The binder covered a surface of the ribosome assembly RNA-binding protein YhbY, from Bacillota, where a short strand and a glycine-rich loop lie beside a helix bearing alanines and charged side chains. A stretch near the target's C-terminus bordered the site.

Target sequence: MLNSKQRAALKSIASRMDAIFQIGKGGINENMCAAIADALEARELIKISVLDNSSEDVKEAARDMAAITDSEVVAVIGRKIILYKQAEKAENRRISLEI

The starting design, a helical minibinder of 94 residues: MSEEALRLAREFLRRVKAEFEELIRRLGEDATVLEYYQIAKRIFESLSPEEREAIKAGTAELLRDEVGDEGYFSTVEGFLFFIVSVVRRELAAR

Predicted complex (target, then binder):
């Protein structure tokens, strides 16, 4: 569980990041969540865009993706979702060591 | 969908799979997702920009049942993590 200080630190780091995934008209599926899980293991912190053509409610999508990937929602800013998960492999841990 | 795009996508996936198999042979469970990603990225970046676009289109067609929202392929990093996930799962199912 992230405390408020950790959330603020992660938001600051994420403010400089580009989104690496986009949710469009097709919404969220199992294959997208699997790719998100691998990206979280590699990066620990990722940003996802919900495109204007998506029917997804952005906050609901964030909660669903976090539940499926066992990650934390750091923030929802506009149509961007920021997810965090400490890497399982110690050698992948970078951001989690700084917060 | 052009036959060239499908051909390039099959060859790309074949190369990625072969290198993932070699990484698994060498490192087994110690192989990290970052190592898989860097392999896929290196292979992809060895190709011309036109080949990269064709491969994204051809891969979407070849893996249609696994690709839902073409939005995955709007960024290179997202596409490569999708490739990593799909190929790793295929190899793990053996």
């Amino acid at each position: 569980m992230l405390n408020s200080k950790q959330r603020a630190a992660l938001k600051s780091i994420a403010s400089r990041m580009d989104a690496i995934f986009q949710i469009g008209k097709g919404g969220i599926n199992e294959n997208m969540c699997a790719a998100i899980a691998d990206a979280l293991e590699a990066r620990e912190l990722i940003k996802i865009s919900v495109l204007d053509n998506s029917s997804e409610d952005v906050k609901e999508a964030a909660r669903d993706m976090a539940a499926i990937t066992d990650s934390e929602v750091v923030a929802v800013i506009g149509r961007k979702i920021i997810l965090y998960k400490q890497a399982e492999k110690a050698e992948n841990r970078r951001i989690s060591l700084e917060i | 969908m052009s036959e060239e795009a499908l051909r390039l996508a099959r060859e790309f996936l074949r190369r990625v799979k072969a290198e993932f198999e070699e990484l698994i042979r060498r490192l087994g469970e110690d192989a990290t997702v970052l190592e898989y990603y860097q392999i896929a990225k290196r292979i992809f970046e060895s190709l011309s920009p036109e080949e990269r676009e064709a491969i994204k289109a051809g891969t979407a067609e070849l893996l249609r049942d696994e690709v839902g929202d073409e939005g995955y392929f709007s960024t290179v990093e997202g596409f490569l993590f999708f490739i990593v996930s799909v190929v790793r799962r295929e190899l793990a199912a053996r």

All structures and outcomes described here were computed, and binding was never measured.

The first variant carried S85E in the binder's fifth helix, where serine rested against target A34 and A35. Predicted binding was far weaker. The model could not place the binder with confidence; probably a long, charged glutamate had no room against these alanines.

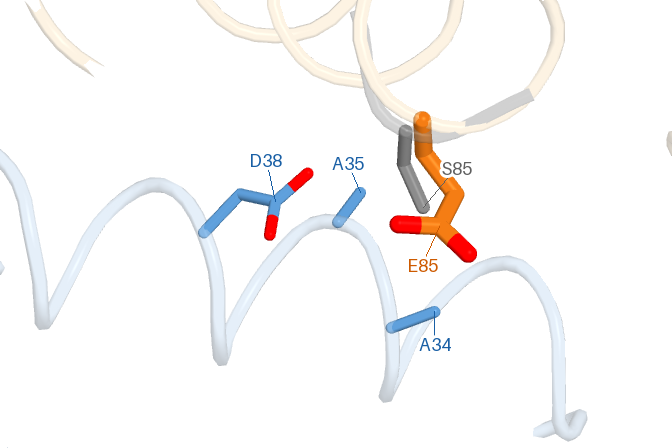
S85E beside target A34, A35 and D38, with the old side chain gray, the new one orange and target residues blue. Throughout, dashed lines are the polar contacts of just the one model drawn; only those that persist from model to model count as bonds in the text.

V84K changed the neighboring valine, which only grazed target D38. This variant was a poorer predicted binder than the start. The lysine formed a salt bridge with D38, but binder R88 lost its own, and binder V33 lost contact with target A42. The new ion pair seemingly displaced an existing one.

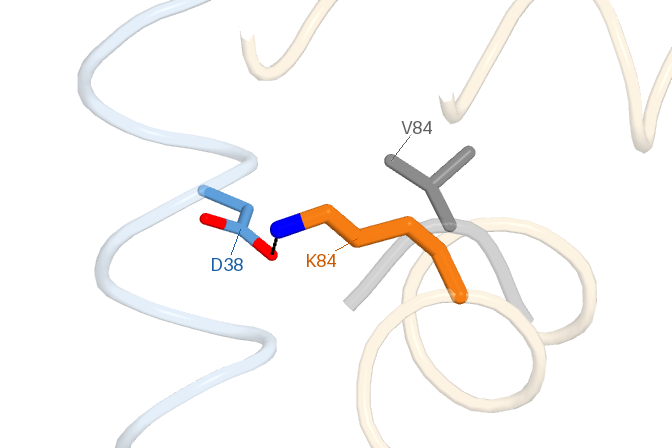
V84K beside target D38.

In the same helix, F81L replaced a phenylalanine lying against target F21, D38, A39 and A42. Predicted affinity decreased. Leucine reached only A39, and contacts shifted elsewhere, with binder F73 now meeting target F21. The smaller side chain likely covered this largely nonpolar patch less well than a ring.

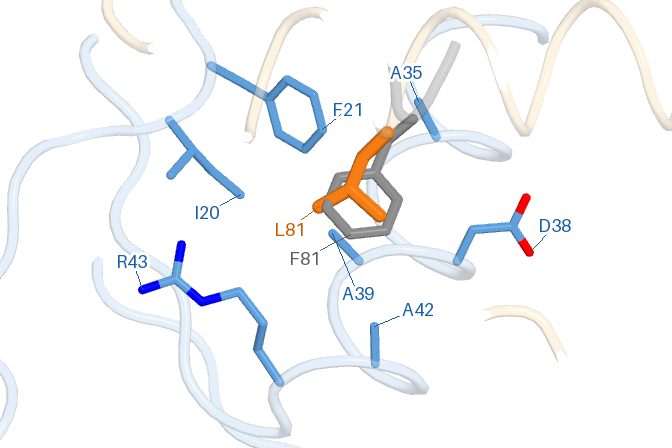
F81L among target F21, D38, A39, A42 and their neighbors.

E66L, in the binder's third helix, replaced a glutamate that leaned on target N31. The variant was predicted to bind better and became the running best. Leucine kept that contact, while binder S74 met target Q22 and binder R89 met target A34. An uncharged side chain may have been cheaper to shield from water here.

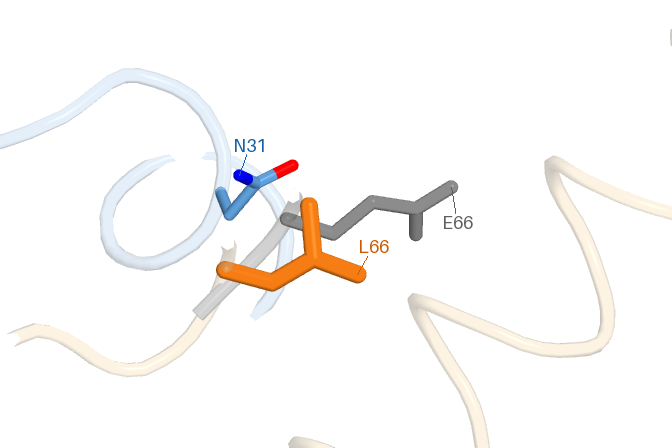
E66L beside target N31.

On that background, L34E altered a second-helix leucine touching target A42 and N92. Predicted affinity increased, and the mutation was kept. Glutamate traded those contacts for a salt bridge with target R43, suggesting that complementing this positive charge was worth more than the leucine's packing.

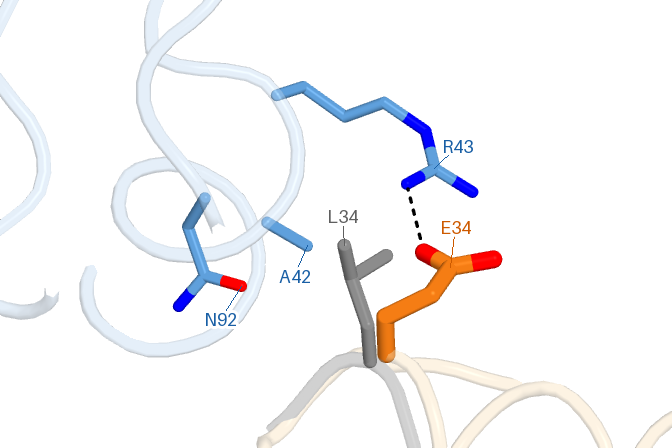
L34E with target A42, R43 and N92.

T75Q changed a binder loop threonine that scarcely reached target A19 and I20. Predicted binding was stronger, so this mutation joined E66L and L34E in the running best. Glutamine settled against I20, binder D69 hydrogen-bonded to the backbone of target G24, and binder F82 met target N31. Closer packing on I20 was a plausible cause.

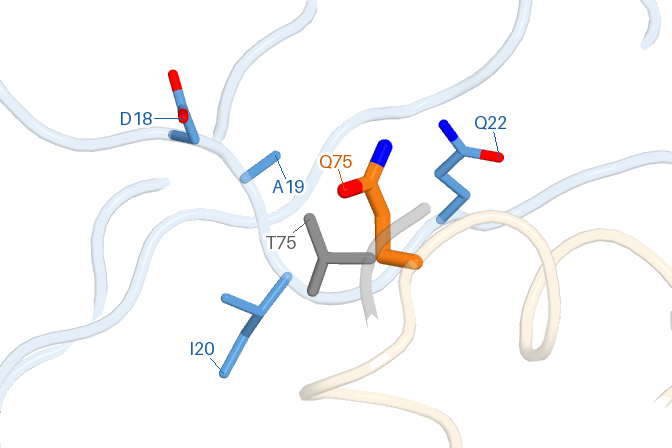
T75Q with target D18, A19, I20 and Q22.

S85P returned to the binder serine facing target A34 and A35. By the model, this variant was far less likely to bind than the running best. Proline touched only A34, and the salt bridge from binder R88 to target D38 was among the contacts lost. Lacking a backbone amide hydrogen, proline probably distorted the helix where it approached the target closely.

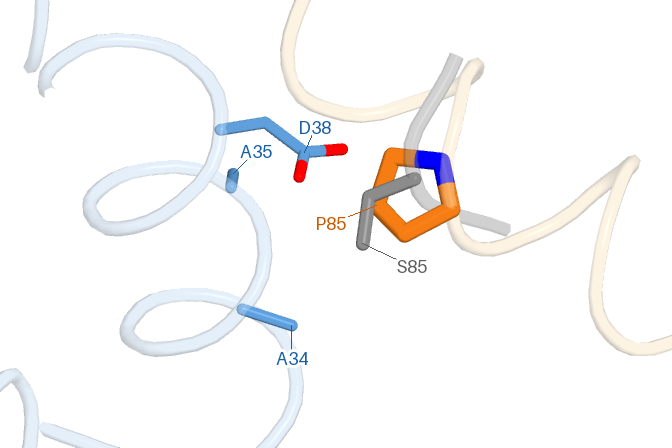
S85P with target A34, A35 and D38.

Y72F removed the hydroxyl from a tyrosine in the binder's fourth helix that hydrogen-bonded to target N29 and lay against target M32. Predicted affinity hardly moved, and the tyrosine stayed. The phenylalanine nestled against target F21, I23 and M32, so the hydrogen bond was apparently dispensable or compensated.

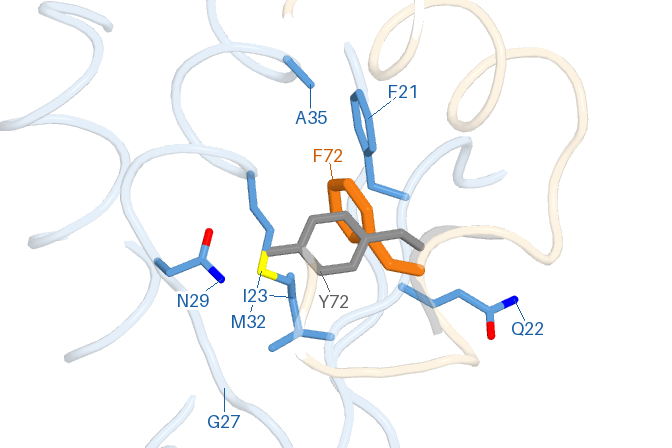
Y72F among target F21, I23, N29, M32 and their neighbors.

A31L enlarged a binder loop alanine whose backbone hydrogen-bonded to target K89. The variant was predicted to bind worse. Leucine merely brushed K89, and the backbone bond from binder E29 to that lysine vanished too, as did hydrogen bonds from binder D69 and Y72. The added bulk may have unsettled the loop and shifted the binder.

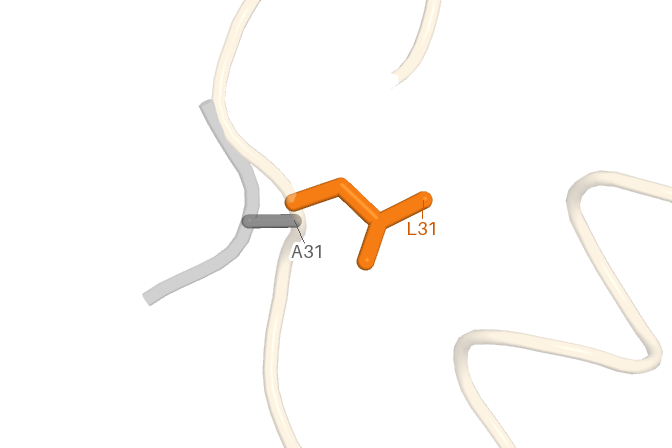
A31L, with no target residue near enough to be drawn.

F81W placed a larger ring where phenylalanine now contacted target I20, D38, A39, A42 and R43. Predicted binding was about the same, and the mutation was not kept. Tryptophan covered target F21, D38, A39 and A42, although binder V33 and F82 gave up contacts. Either aromatic side chain seemed able to fill the site.

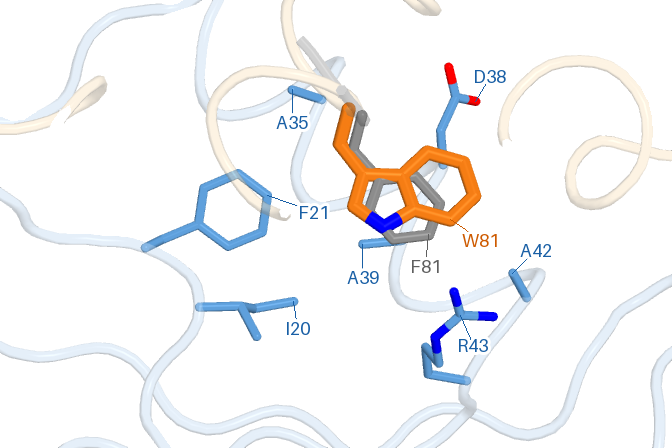
F81W among target I20, F21, A35, D38, A39, A42 and R43.

S74Q lengthened a fourth-helix serine that hydrogen-bonded to target Q22. The result was an equally good predicted binder, leaving the running best unchanged. Glutamine preserved the bond and added packing against Q22, which apparently contributed little.

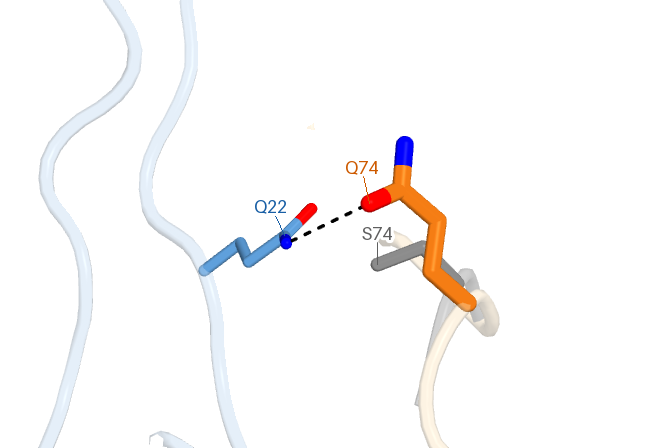
S74Q beside target Q22.

E77M, in the fifth helix, replaced a glutamate that rested on target I20 and formed a salt bridge with target R43. Predicted affinity decreased sharply. No reliable arrangement of the complex emerged. Methionine can pack but cannot pair with arginine's charge, making the missing salt bridge the likely cause.

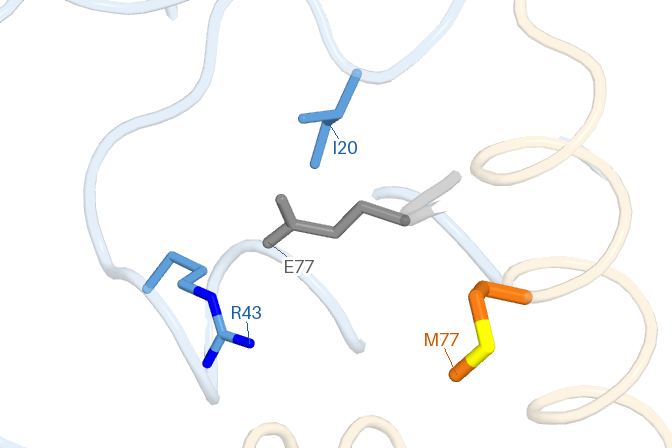
E77M laid onto the earlier design's pose, with target I20 and R43.

Q75I put a branched, nonpolar residue in place of the loop glutamine lying on target I20. The model found this variant about as likely to bind, and glutamine remained. Isoleucine touched target I20 and Q22, suggesting that the glutamine's amide was not needed.

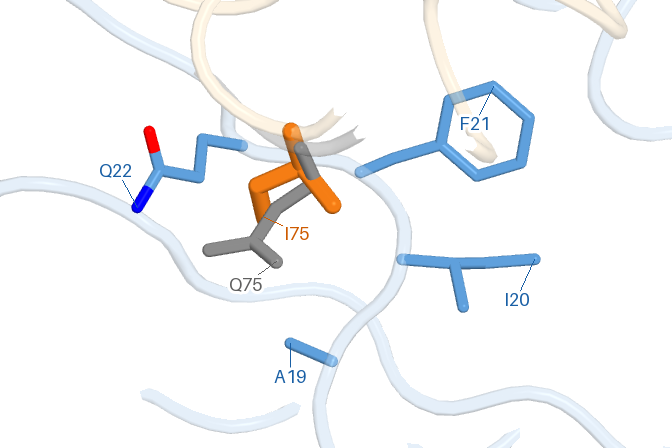
Q75I with target A19, I20, F21 and Q22.

Y72A removed the whole ring from the binder tyrosine that engaged target N29 and M32. Predicted binding was essentially unchanged, as was the running best. Alanine made no consistent contact with the target, implying that the tyrosine added little despite its position in the interface.

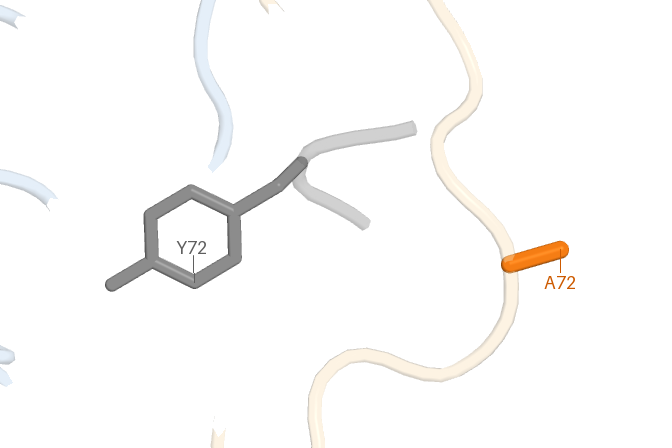
Y72A, with the old binder laid onto the new pose and no target residue near enough to be drawn.

Y72T set a small polar residue in place of the same partner of target N29 and M32. Predicted affinity again held level, and the mutation was not carried forward. Threonine only skimmed target Q22, further evidence of a tolerant position.

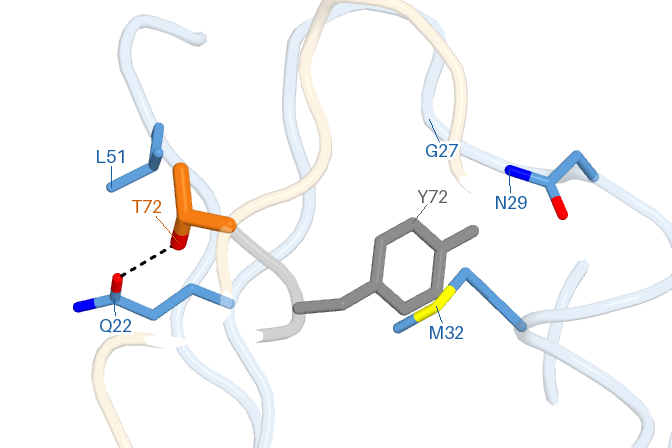
Y72T with target Q22, G27, N29, M32 and L51.

Q75V shortened the binder side chain resting on target I20. The variant was predicted to bind about as well as the running best and did not replace it. Valine still lay against I20, while binder D69 lost its hold on target G24 at no evident cost. Since valine is about the size of the original threonine, contact with I20 probably mattered more than length.

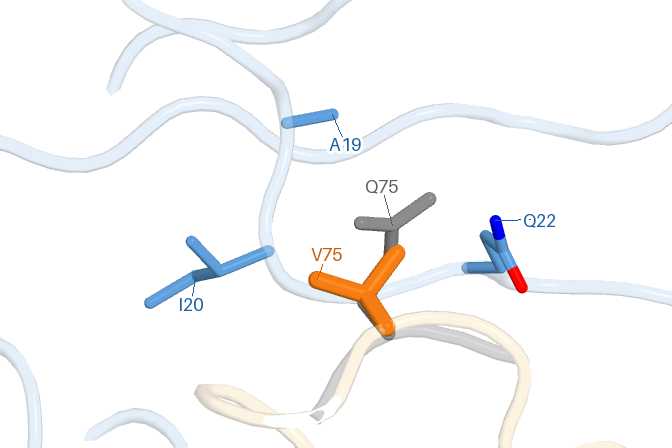
Q75V with target A19, I20 and Q22.

F81N exchanged the ring spanning target I20, D38, A39, A42 and R43 for a small amide. This made a far poorer predicted binder, for which the model settled on no dependable placement. Asparagine presumably offered neither the area nor the nonpolar character that the patch required.

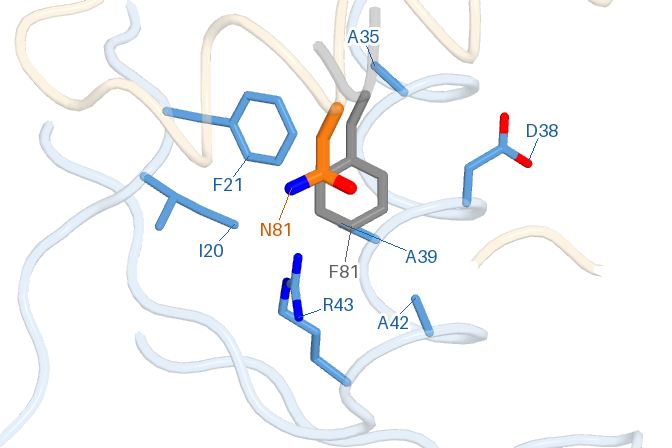
F81N among target I20, F21, A35, D38, A39, A42 and R43.

The best design overall combined E66L, L34E and T75Q. It was predicted to bind far better than the start, with a confidently modelled interface.

Its sequence: MSEEALRLAREFLRRVKAEFEELIRRLGEDATVEEYYQIAKRIFESLSPEEREAIKAGTAELLRDLVGDEGYFSQVEGFLFFIVSVVRRELAAR

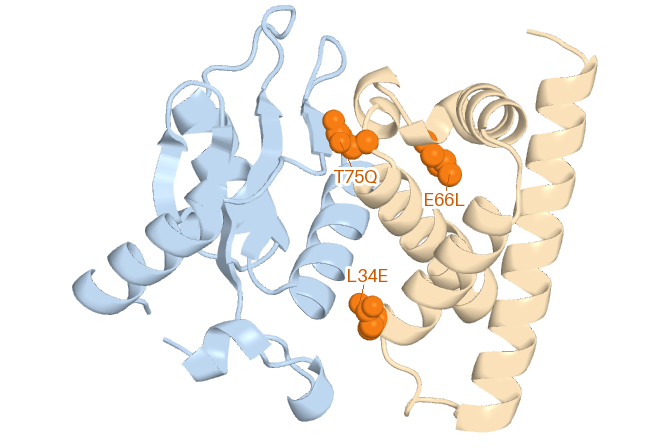
The whole final complex, with the target pale blue, the binder pale orange and the side chains changed by L34E, E66L and T75Q as orange spheres.

Against this surface, the predictions favored an interface carried by the binder's fifth helix: an aromatic ring at 81 over target A39 and A42, a glutamate at 77 paired with target R43, and a small serine at 85 against target A34 and A35. Around that core they favored another glutamate facing R43 from binder position 34, leucine at 66 against target N31, and glutamine, isoleucine or valine at 75 on target I20. Binder positions 72 and 74 tolerated every substitution tried. The predictions disfavored smaller, nonaromatic residues at 81, loss of the charge at 77, glutamate or proline at 85, a bulky leucine at binder loop position 31, and a lysine at 84 that could compete with binder R88 for target D38.